# Antibody replacements against a Neiella HPF/RaiA family ribosome-associated protein

Target sequence: MLIVLQSAGAPLTPSLEDYIRRRINFSLARFSNEVRKIKVRVSDTAGAGGSYVKRCLIKVSLKNNADVTIEDVQDKAVLAVDRAAHRAKKTLLRRLTQRRRKNRFQGSRFSHSAA

Starting antibody Fv, with heavy (H:) and light (L:) chains each numbered sequentially: VH: EVQLVESGGGLIQPGGSLRLSCAASGLNFDDSIMSWVRQAPGKGLEWVSVIFSSGITSYADSVKGRFTISRDNSKNTLYLQMNSLRAEDTAVYYCARRESSRFSWGQGTLVTVSS VL: DIQMTQSPSSLSASVGDRVTITCQASQDIDDYLNWYQQKPGKAPKLLIYDATKLETGVPSRFSGSGSGTDFTFTISSLQPEDIATYYCQQFVDIPYTFGQGTRLEIK

Backbone model:
Amino acid sequence: MLIVLQSAGAPLTPSLEDYIRRRINFSLARFSNEVRKIKVRVSDTAGAGGSYVKRCLIKVSLKNNADVTIEDVQDKAVLAVDRAAHRAKKTLLRRLTQRRRKNRFQGSRFSHSAA
Amino acid sequence: EVQLVESGGGLIQPGGSLRLSCAASGLNFDDSIMSWVRQAPGKGLEWVSVIFSSGITSYADSVKGRFTISRDNSKNTLYLQMNSLRAEDTAVYYCARRESSRFSWGQGTLVTVSS
Amino acid sequence: DIQMTQSPSSLSASVGDRVTITCQASQDIDDYLNWYQQKPGKAPKLLIYDATKLETGVPSRFSGSGSGTDFTFTISSLQPEDIATYYCQQFVDIPYTFGQGTRLEIK
Repeated sequence: MLIVLQSAGAPLTPSLEDYIRRRINFSLARFSNEVRKIKVRVSDTAGAGGSYVKRCLIKVSLKNNADVTIEDVQDKAVLAVDRAAHRAKKTLLRRLTQRRRKNRFQGSRFSHSAA
Repeated sequence: EVQLVESGGGLIQPGGSLRLSCAASGLNFDDSIMSWVRQAPGKGLEWVSVIFSSGITSYADSVKGRFTISRDNSKNTLYLQMNSLRAEDTAVYYCARRESSRFSWGQGTLVTVSS
Repeated sequence: DIQMTQSPSSLSASVGDRVTITCQASQDIDDYLNWYQQKPGKAPKLLIYDATKLETGVPSRFSGSGSGTDFTFTISSLQPEDIATYYCQQFVDIPYTFGQGTRLEIK
């Protein structure tokens, strides 16, 4: 699974880069057959009151579906990465589960007909 | 389908206050990144403020200290509290929701700041 | 802040003409750019997302190209209903900034 890391402003520390790769693999490796590429961009951005917050932007390029782009903003970089990766997983599950339903049968009726 | 409906616009004197609301439906509001974008008469689009699912906010310099963005996830509603209004705040205010690379827009509500 | 410079500010063309609008970002925005159409009294309508991808239900005469800092929006054969103002928008970073708009009229 190809993972491309980017930063805006200061370069990623080796520690953060390693964390991002591990977190992305933990959350998204189950989709590796459907994923062409994952881009992860981490940046500082201005928050309320002029303080900086951490932003994580994840773009998941899919082989046979539209790309998924997730953005999360937190006080700390590892938390922004965690939340963005989790939301990407949630979105991919929903997207790919919905597709599987369309390719099989209309929703099962067996639980409603158990009389 | 996503629907965004703004309300609370009107005519107000300089120095006054207004609160805009945006009712959202057909989406997962808790996970949504929500923005206010305005357009002065005959002018272009200007981003005003954003609130992330974390609750972190950011503002354009022209409105910092005067405007407050907030959300009530139990009501699927986005708010913009506008204080110390000035003539240059006259605009149509749009509610916008980001999903992946796409922004969904409401129809806008007009705020006129005039003596 | 990332500045988006859009060209031209206004444009007059005949039905059937090829129309080209450009957008230049002050920094590399990769492909995180959208194009919108806005008609008077209406909200912006998404036409092109991620610089090159056509939104569902949008006619194929509309297209987008570019990445990095230089982007182009094209209408291959102008139709009367394409009278509108067109905007580019970057979303690689906040604030999500817009070009100043291009007003398109039929000659």

All structures and binding effects here were predicted from computer models, not measured.

## Trial 1: R to Q at position H:98, D to H at position L:30

H:R98, in CDR-H3, formed a salt bridge with target E71 but lay near the like charge of target R55. L:D30, in CDR-L1, paired with target K39.

The variant ranked far lower and could not be placed reliably. Either lost salt bridge might have mattered.

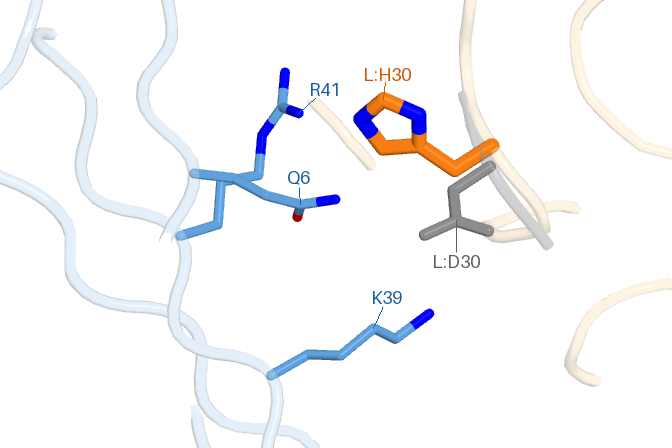
D to H at position L:30, overlaid on the parent's pose near target Q6, K39 and R41, with the old side chain gray, the new orange and the target blue. Throughout, dashed lines are the polar contacts of just the one model drawn; some don't hold up in repeat predictions, and the text doesn't count them.

## Trial 2: S to D at position H:100, D to W at position L:31

H:S100, in CDR-H3, hydrogen-bonded to the backbone of target T69. L:D31, in CDR-L1, bridged target K39 and K59.

These replacements were predicted to be severely damaging, leaving the binding mode uncertain. Tryptophan may have suited the two lysines poorly.

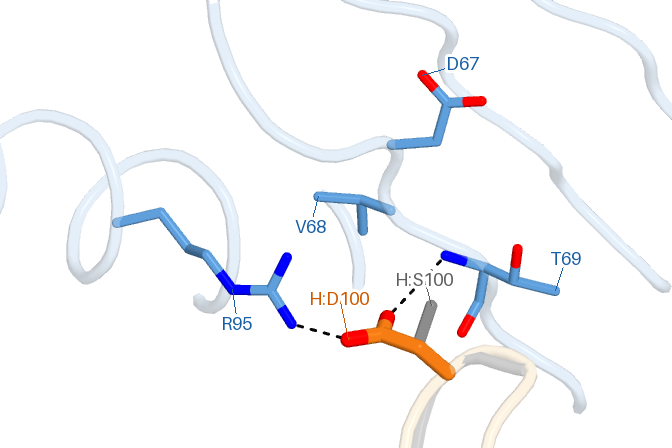
S to D at position H:100, near target D67, V68, T69 and R95.

## Trial 3: D to L at position H:31, Y to W at position L:32

H:D31, in CDR-H1, made a backbone hydrogen bond to R87 and a salt bridge with K90 on a target helix. L:Y32 rested against target strand residues L57 and K59.

The pair ranked much lower, with no dependable pose. Lost charge pairing or crowding by the larger ring could have been responsible.

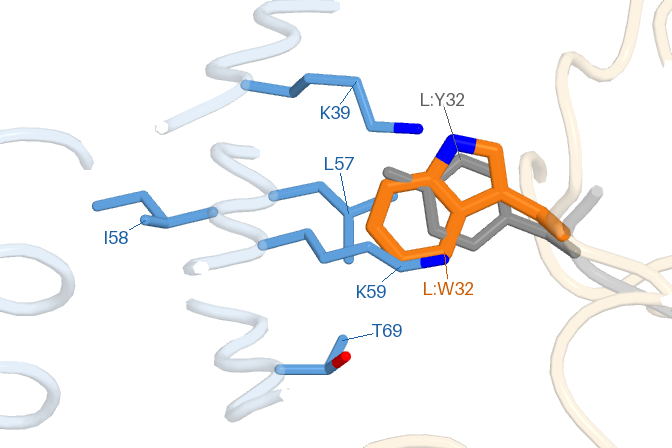
Y to W at position L:32, near target K39, L57 and K59.

## Trial 4: I to L at position H:33, D to G at position L:30

H:I33, in CDR-H1, lay against target E71, while L:D30 paired with target K39.

Both were predicted to be tolerated together, and the parent was kept. Leucine preserved the E71 contact, whereas glycine made no lasting contact. The L:D30 salt bridge therefore seemed dispensable, pointing toward H:Q98 or the added histidine in trial 1.

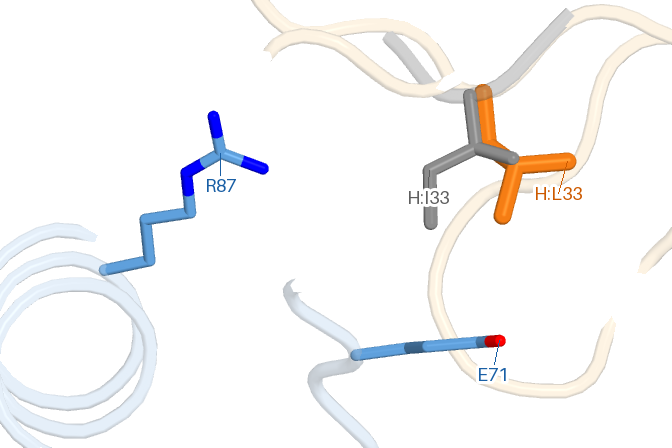
I to L at position H:33, near target E71 and R87.

## Trial 5: S to F at position H:100, K to N at position L:53

H:S100 bonded to the target's T69 backbone, and L:K53, in CDR-L2, paired with target loop residue D67.

A large drop in rank followed, and the model found no convincing complex. Phenylalanine lacks serine's hydroxyl and asparagine lacks lysine's charge, so either could have contributed.

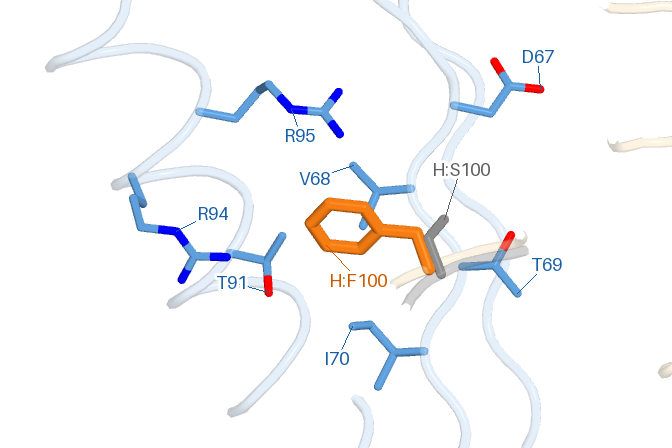
S to F at position H:100, near target T69, T91, R94 and R95.

## Trial 6: R to Q at position H:98, Y to F at position L:32

H:R98 paired with target E71, and L:Y32 contacted target L57 and K59.

This variant ranked far below the parent, its placement unresolved. Glutamine had now featured in two steep declines, making it the likelier cause, though the missing tyrosine hydroxyl could also have mattered.

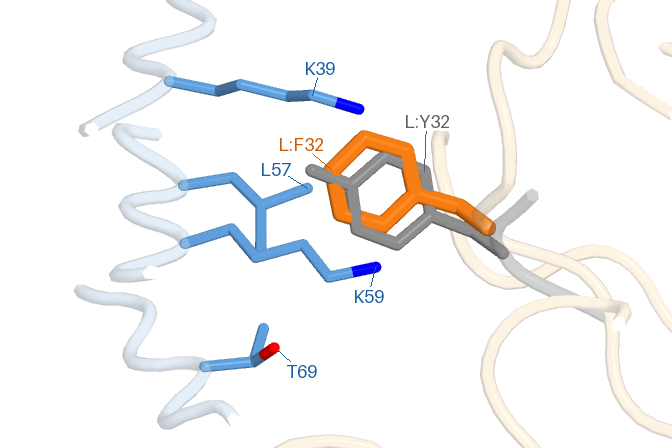
Y to F at position L:32, near target K39, L57, K59 and T69.

## Trial 7: S to K at position H:58, D to Y at position L:31

H:S58, in CDR-H2, hydrogen-bonded to the backbone of target A46. L:D31 engaged target K39 and K59.

The prediction was strongly damaging, with no trustworthy pose. As in trial 2, an aromatic had displaced an acid facing lysines, although the long H:K58 might also have fitted badly.

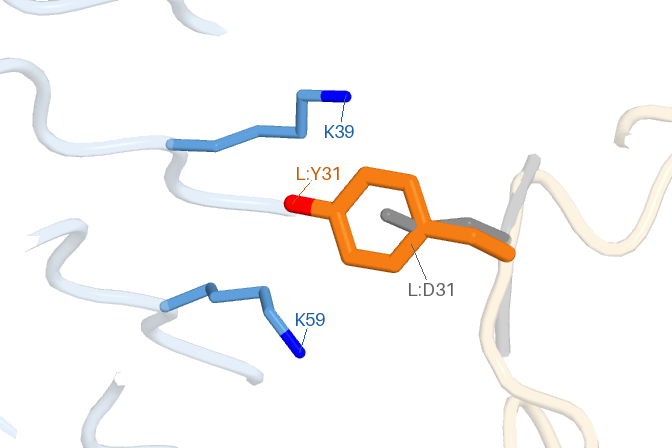
D to Y at position L:31, near target K39 and K59.

## Trial 8: S to Y at position H:100, K to N at position L:53

H:S100 bonded to the target's T69 backbone, and L:K53 bridged to target D67.

The design ranked much lower. Tyrosine touched target V68, T69, I70 and T91, but L:N53 had no stable partner and H:D31 lost its backbone bond to R87. The added packing apparently could not offset the lost polar interactions.

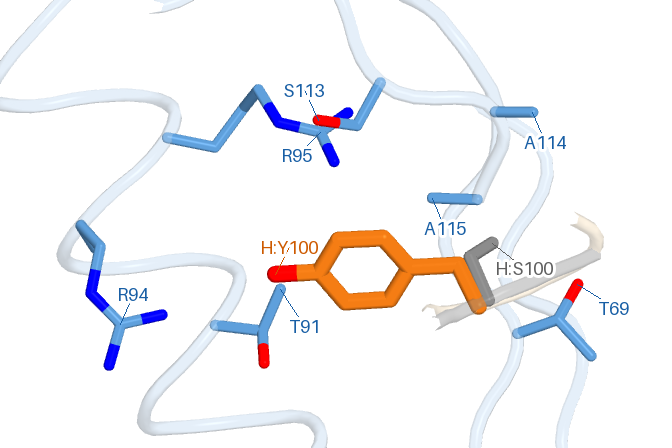
S to Y at position H:100, near target T69, T91, R94 and R95.

## Trial 9: I to Y at position H:56, T to S at position H:57

In CDR-H2, H:I56 nestled against target V53, V73 and Q74, while H:T57 shared a backbone hydrogen bond with target A48.

The rank was essentially unchanged, so the parent stayed. Tyrosine still covered both valines, which perhaps sufficed despite the loss of contacts with target Q74, A48 and A46 and between H:I33 and E71.

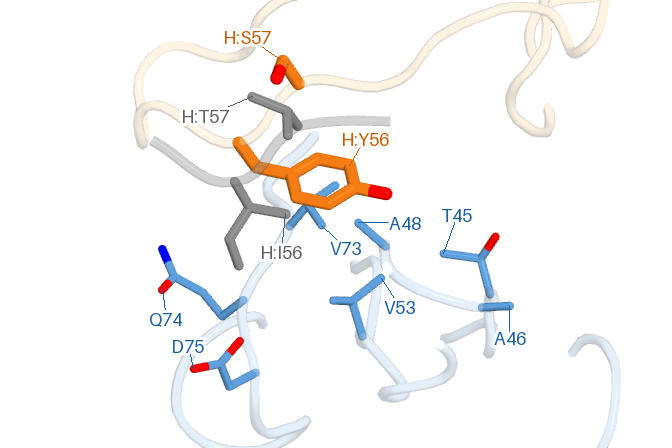
I to Y at position H:56 and T to S at position H:57, near target A48, V53, V73 and Q74.

## Trial 10: D to Y at position L:30, Y to F at position L:49

L:D30 paired with target K39, and framework residue L:Y49 grazed target A66.

Together these were predicted to be highly damaging. L:Y30 met target Q6, L:F49 made no persistent contact, and L:F91 lost its backbone bond to target R55. Since glycine had been tolerated at L:30, added bulk was a likelier problem there than lost charge.

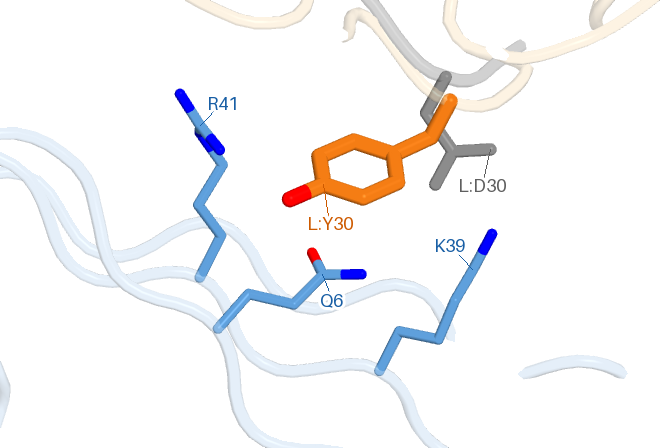
D to Y at position L:30, near target Q6, K39 and R41.

## Trial 11: S to N at position H:54, S to V at position H:58

These CDR-H2 serines hydrogen-bonded to the target backbone, H:S54 at V73 and H:S58 at A46.

The variant ranked higher and became the parent. Asparagine kept the V73 bond, valine brushed target T45, A46 and G47, and L:I94 gained contact with target R55. A snugger fit may have helped, but neither replacement could be credited alone.

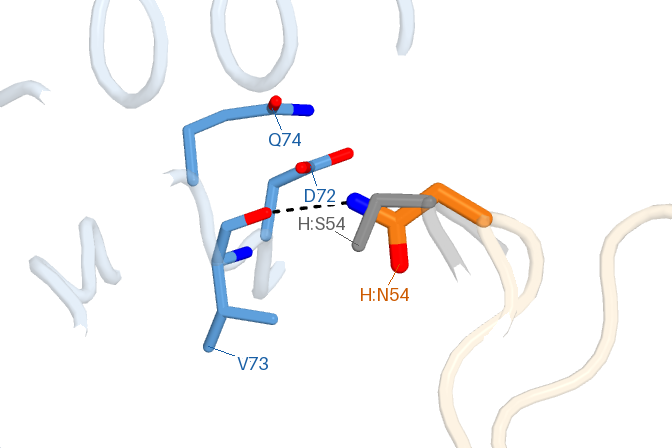
S to N at position H:54, near target D72, V73 and Q74.

## Trial 12: S to Y at position H:100, Y to D at position L:32

H:S100 now bonded to the backbone of target D67 and T69. L:Y32 lay against target L57 and K59.

This combination ranked far lower and yielded no reliable pose. Every aromatic tried at H:100 had accompanied a large decline, and aspartate probably covered L57 poorly.

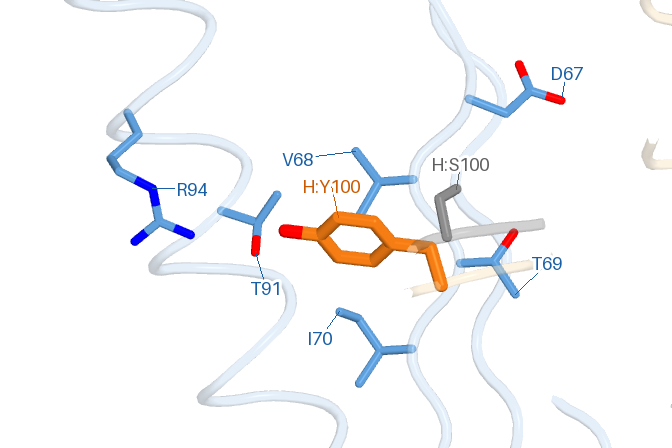
S to Y at position H:100, near target D67, T69, T91 and R94.

## Trial 13: R to L at position H:98, D to E at position L:93

H:R98 still paired with target E71 beside R55. L:D93, in CDR-L3, bridged target R41 and R55.

The replacements were predicted to be strongly advantageous and were carried forward. Leucine lightly touched E71, and glutamate lightly touched R55. H:S101 shifted its hydrogen bond from target T69 to E71, and L:Y32 gained contact with K39. Relieving repulsion from R55 may have helped, but glutamine would also have done that, so leucine's nonpolar shape or L:E93 probably mattered too.

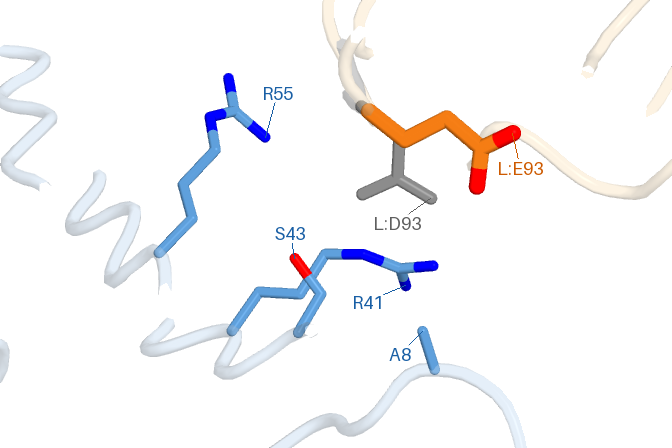
D to E at position L:93, near target R41, S43 and R55.

## Trial 14: D to N at position L:31, Y to W at position L:96

L:D31 bridged target K39 and K59, and L:Y96, in CDR-L3, hydrogen-bonded to target E71.

The variant ranked lower. Asparagine only skimmed the lysines, tryptophan only skimmed R55 and E71, and H:F52 lost contact with E71. Similar shapes apparently could not substitute for the charge, the hydroxyl, or both.

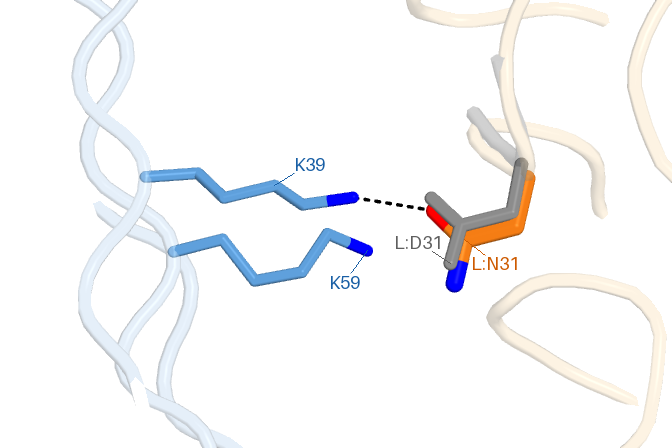
D to N at position L:31, near target K39 and K59.

## Trial 15: S to D at position H:100, D to L at position L:50

H:S100 rested against target T69. L:D50, in CDR-L2, paired with target K59 but sat near the negative D67.

Predicted to be advantageous, this variant became the parent. H:D100 hydrogen-bonded to T69 and formed a salt bridge with target R95, while L:L50 lay against K59, D67 and T69. The heavy chain gained contacts with target R83 and R87, though L:D31 and L:Y32 lost K39. New charge pairing and reduced repulsion plausibly both helped. The drop with H:D100 in trial 2 may thus have reflected L:W31 or the earlier parent.

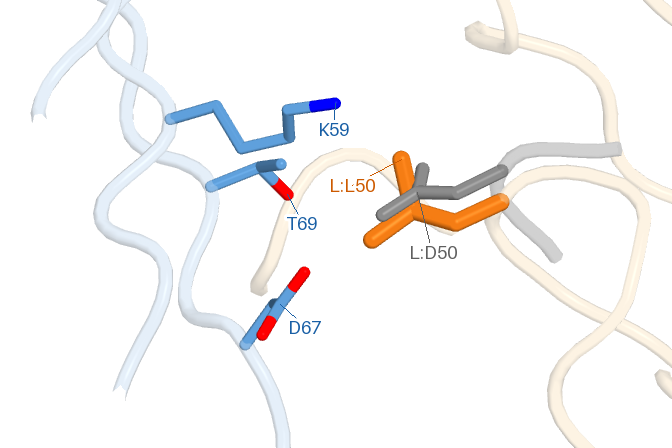
D to L at position L:50, near target K59, D67 and T69.

## Trial 16: V to S at position H:58, L to R at position H:98

H:V58 contacted target T45, and H:L98 contacted target E71. Both replacements restored starting residues.

The design ranked far lower. The A46 hydrogen bond and E71 salt bridge returned, but so did the like charge beside R55. H:D31 lost its backbone bond to R87, and H:I33 and H:F52 lost contact with R87 and D72, respectively. Nonpolar packing seemed preferable at one or both positions.

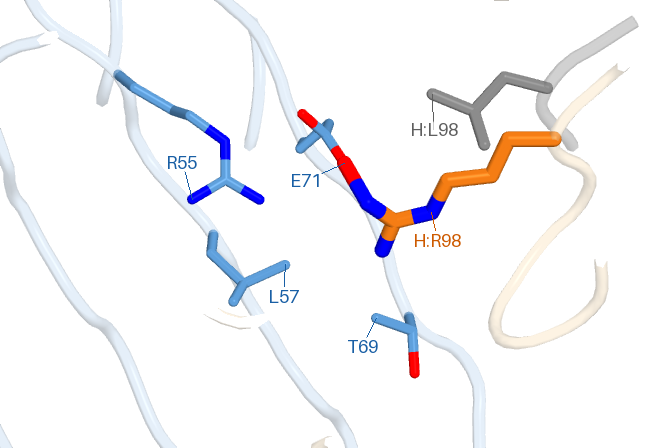
L to R at position H:98, near target R55, L57, T69 and E71.

## Trial 17: F to R at position H:52, S to L at position H:101

H:F52, in CDR-H2, covered target E71, D72 and V73. H:S101, in CDR-H3, hydrogen-bonded to target T69 and E71.

The change was predicted to be severely damaging, and no credible pose emerged. Losing either the aromatic surface or the small hydrogen-bonding side chain could have disrupted the fit along this strand.

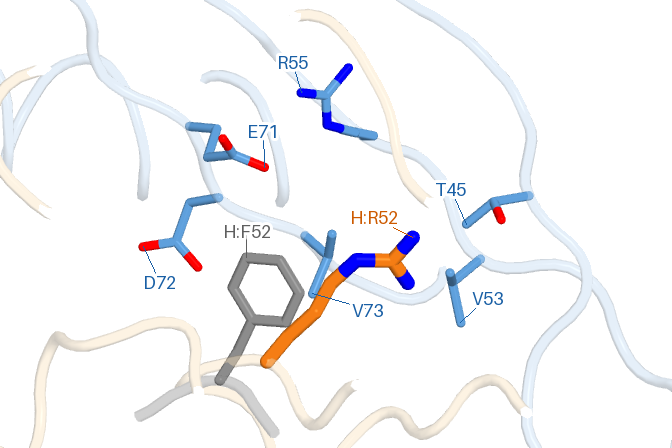
F to R at position H:52, overlaid on the parent's pose near target R55, E71, D72 and V73.

## The final design and what the predictions favor

The design from trial 15 was best overall, ranking far above the start with a confidently modelled interface. It carried H:N54, H:V58, H:L98, H:D100, L:L50 and L:E93.

Final sequence: VH: EVQLVESGGGLIQPGGSLRLSCAASGLNFDDSIMSWVRQAPGKGLEWVSVIFSNGITVYADSVKGRFTISRDNSKNTLYLQMNSLRAEDTAVYYCARLEDSRFSWGQGTLVTVSS VL: DIQMTQSPSSLSASVGDRVTITCQASQDIDDYLNWYQQKPGKAPKLLIYLATKLETGVPSRFSGSGSGTDFTFTISSLQPEDIATYYCQQFVEIPYTFGQGTRLEIK

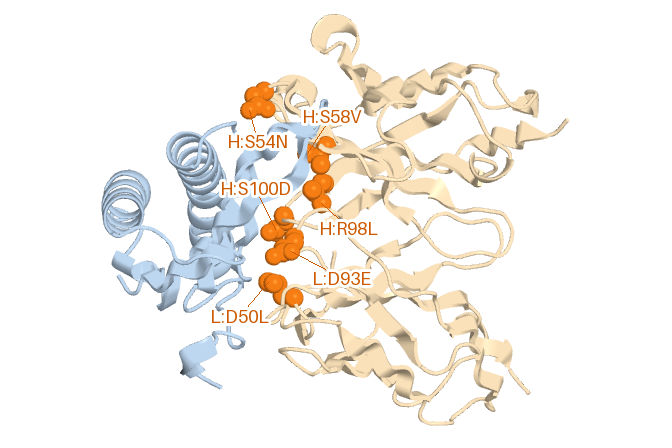
The final complex, with the target pale blue, the binder pale orange and side chains differing from the start as orange spheres.

Because replacements came in pairs, individual preferences remain inferences. Along the target strand from T69 to V73, the predictions favor nonpolar packing from H:F52 and H:L98, with hydrogen bonds from H:N54, H:D100, H:S101 and L:Y96. They also favor nonpolar side chains at H:58 and L:50, and a ring at L:32 over target L57. H:33 and H:56 appear to accept similarly hydrophobic alternatives.

Around this core, the models favor acids facing the target's positive residues: H:D31 at R87 and K90, H:D100 at R95, L:D31 at K59 and L:E93 at R41. They argue against aromatics at H:100, L:30 and L:31, glutamine at H:98, and salt bridges that bring a like charge close to target R55 or D67.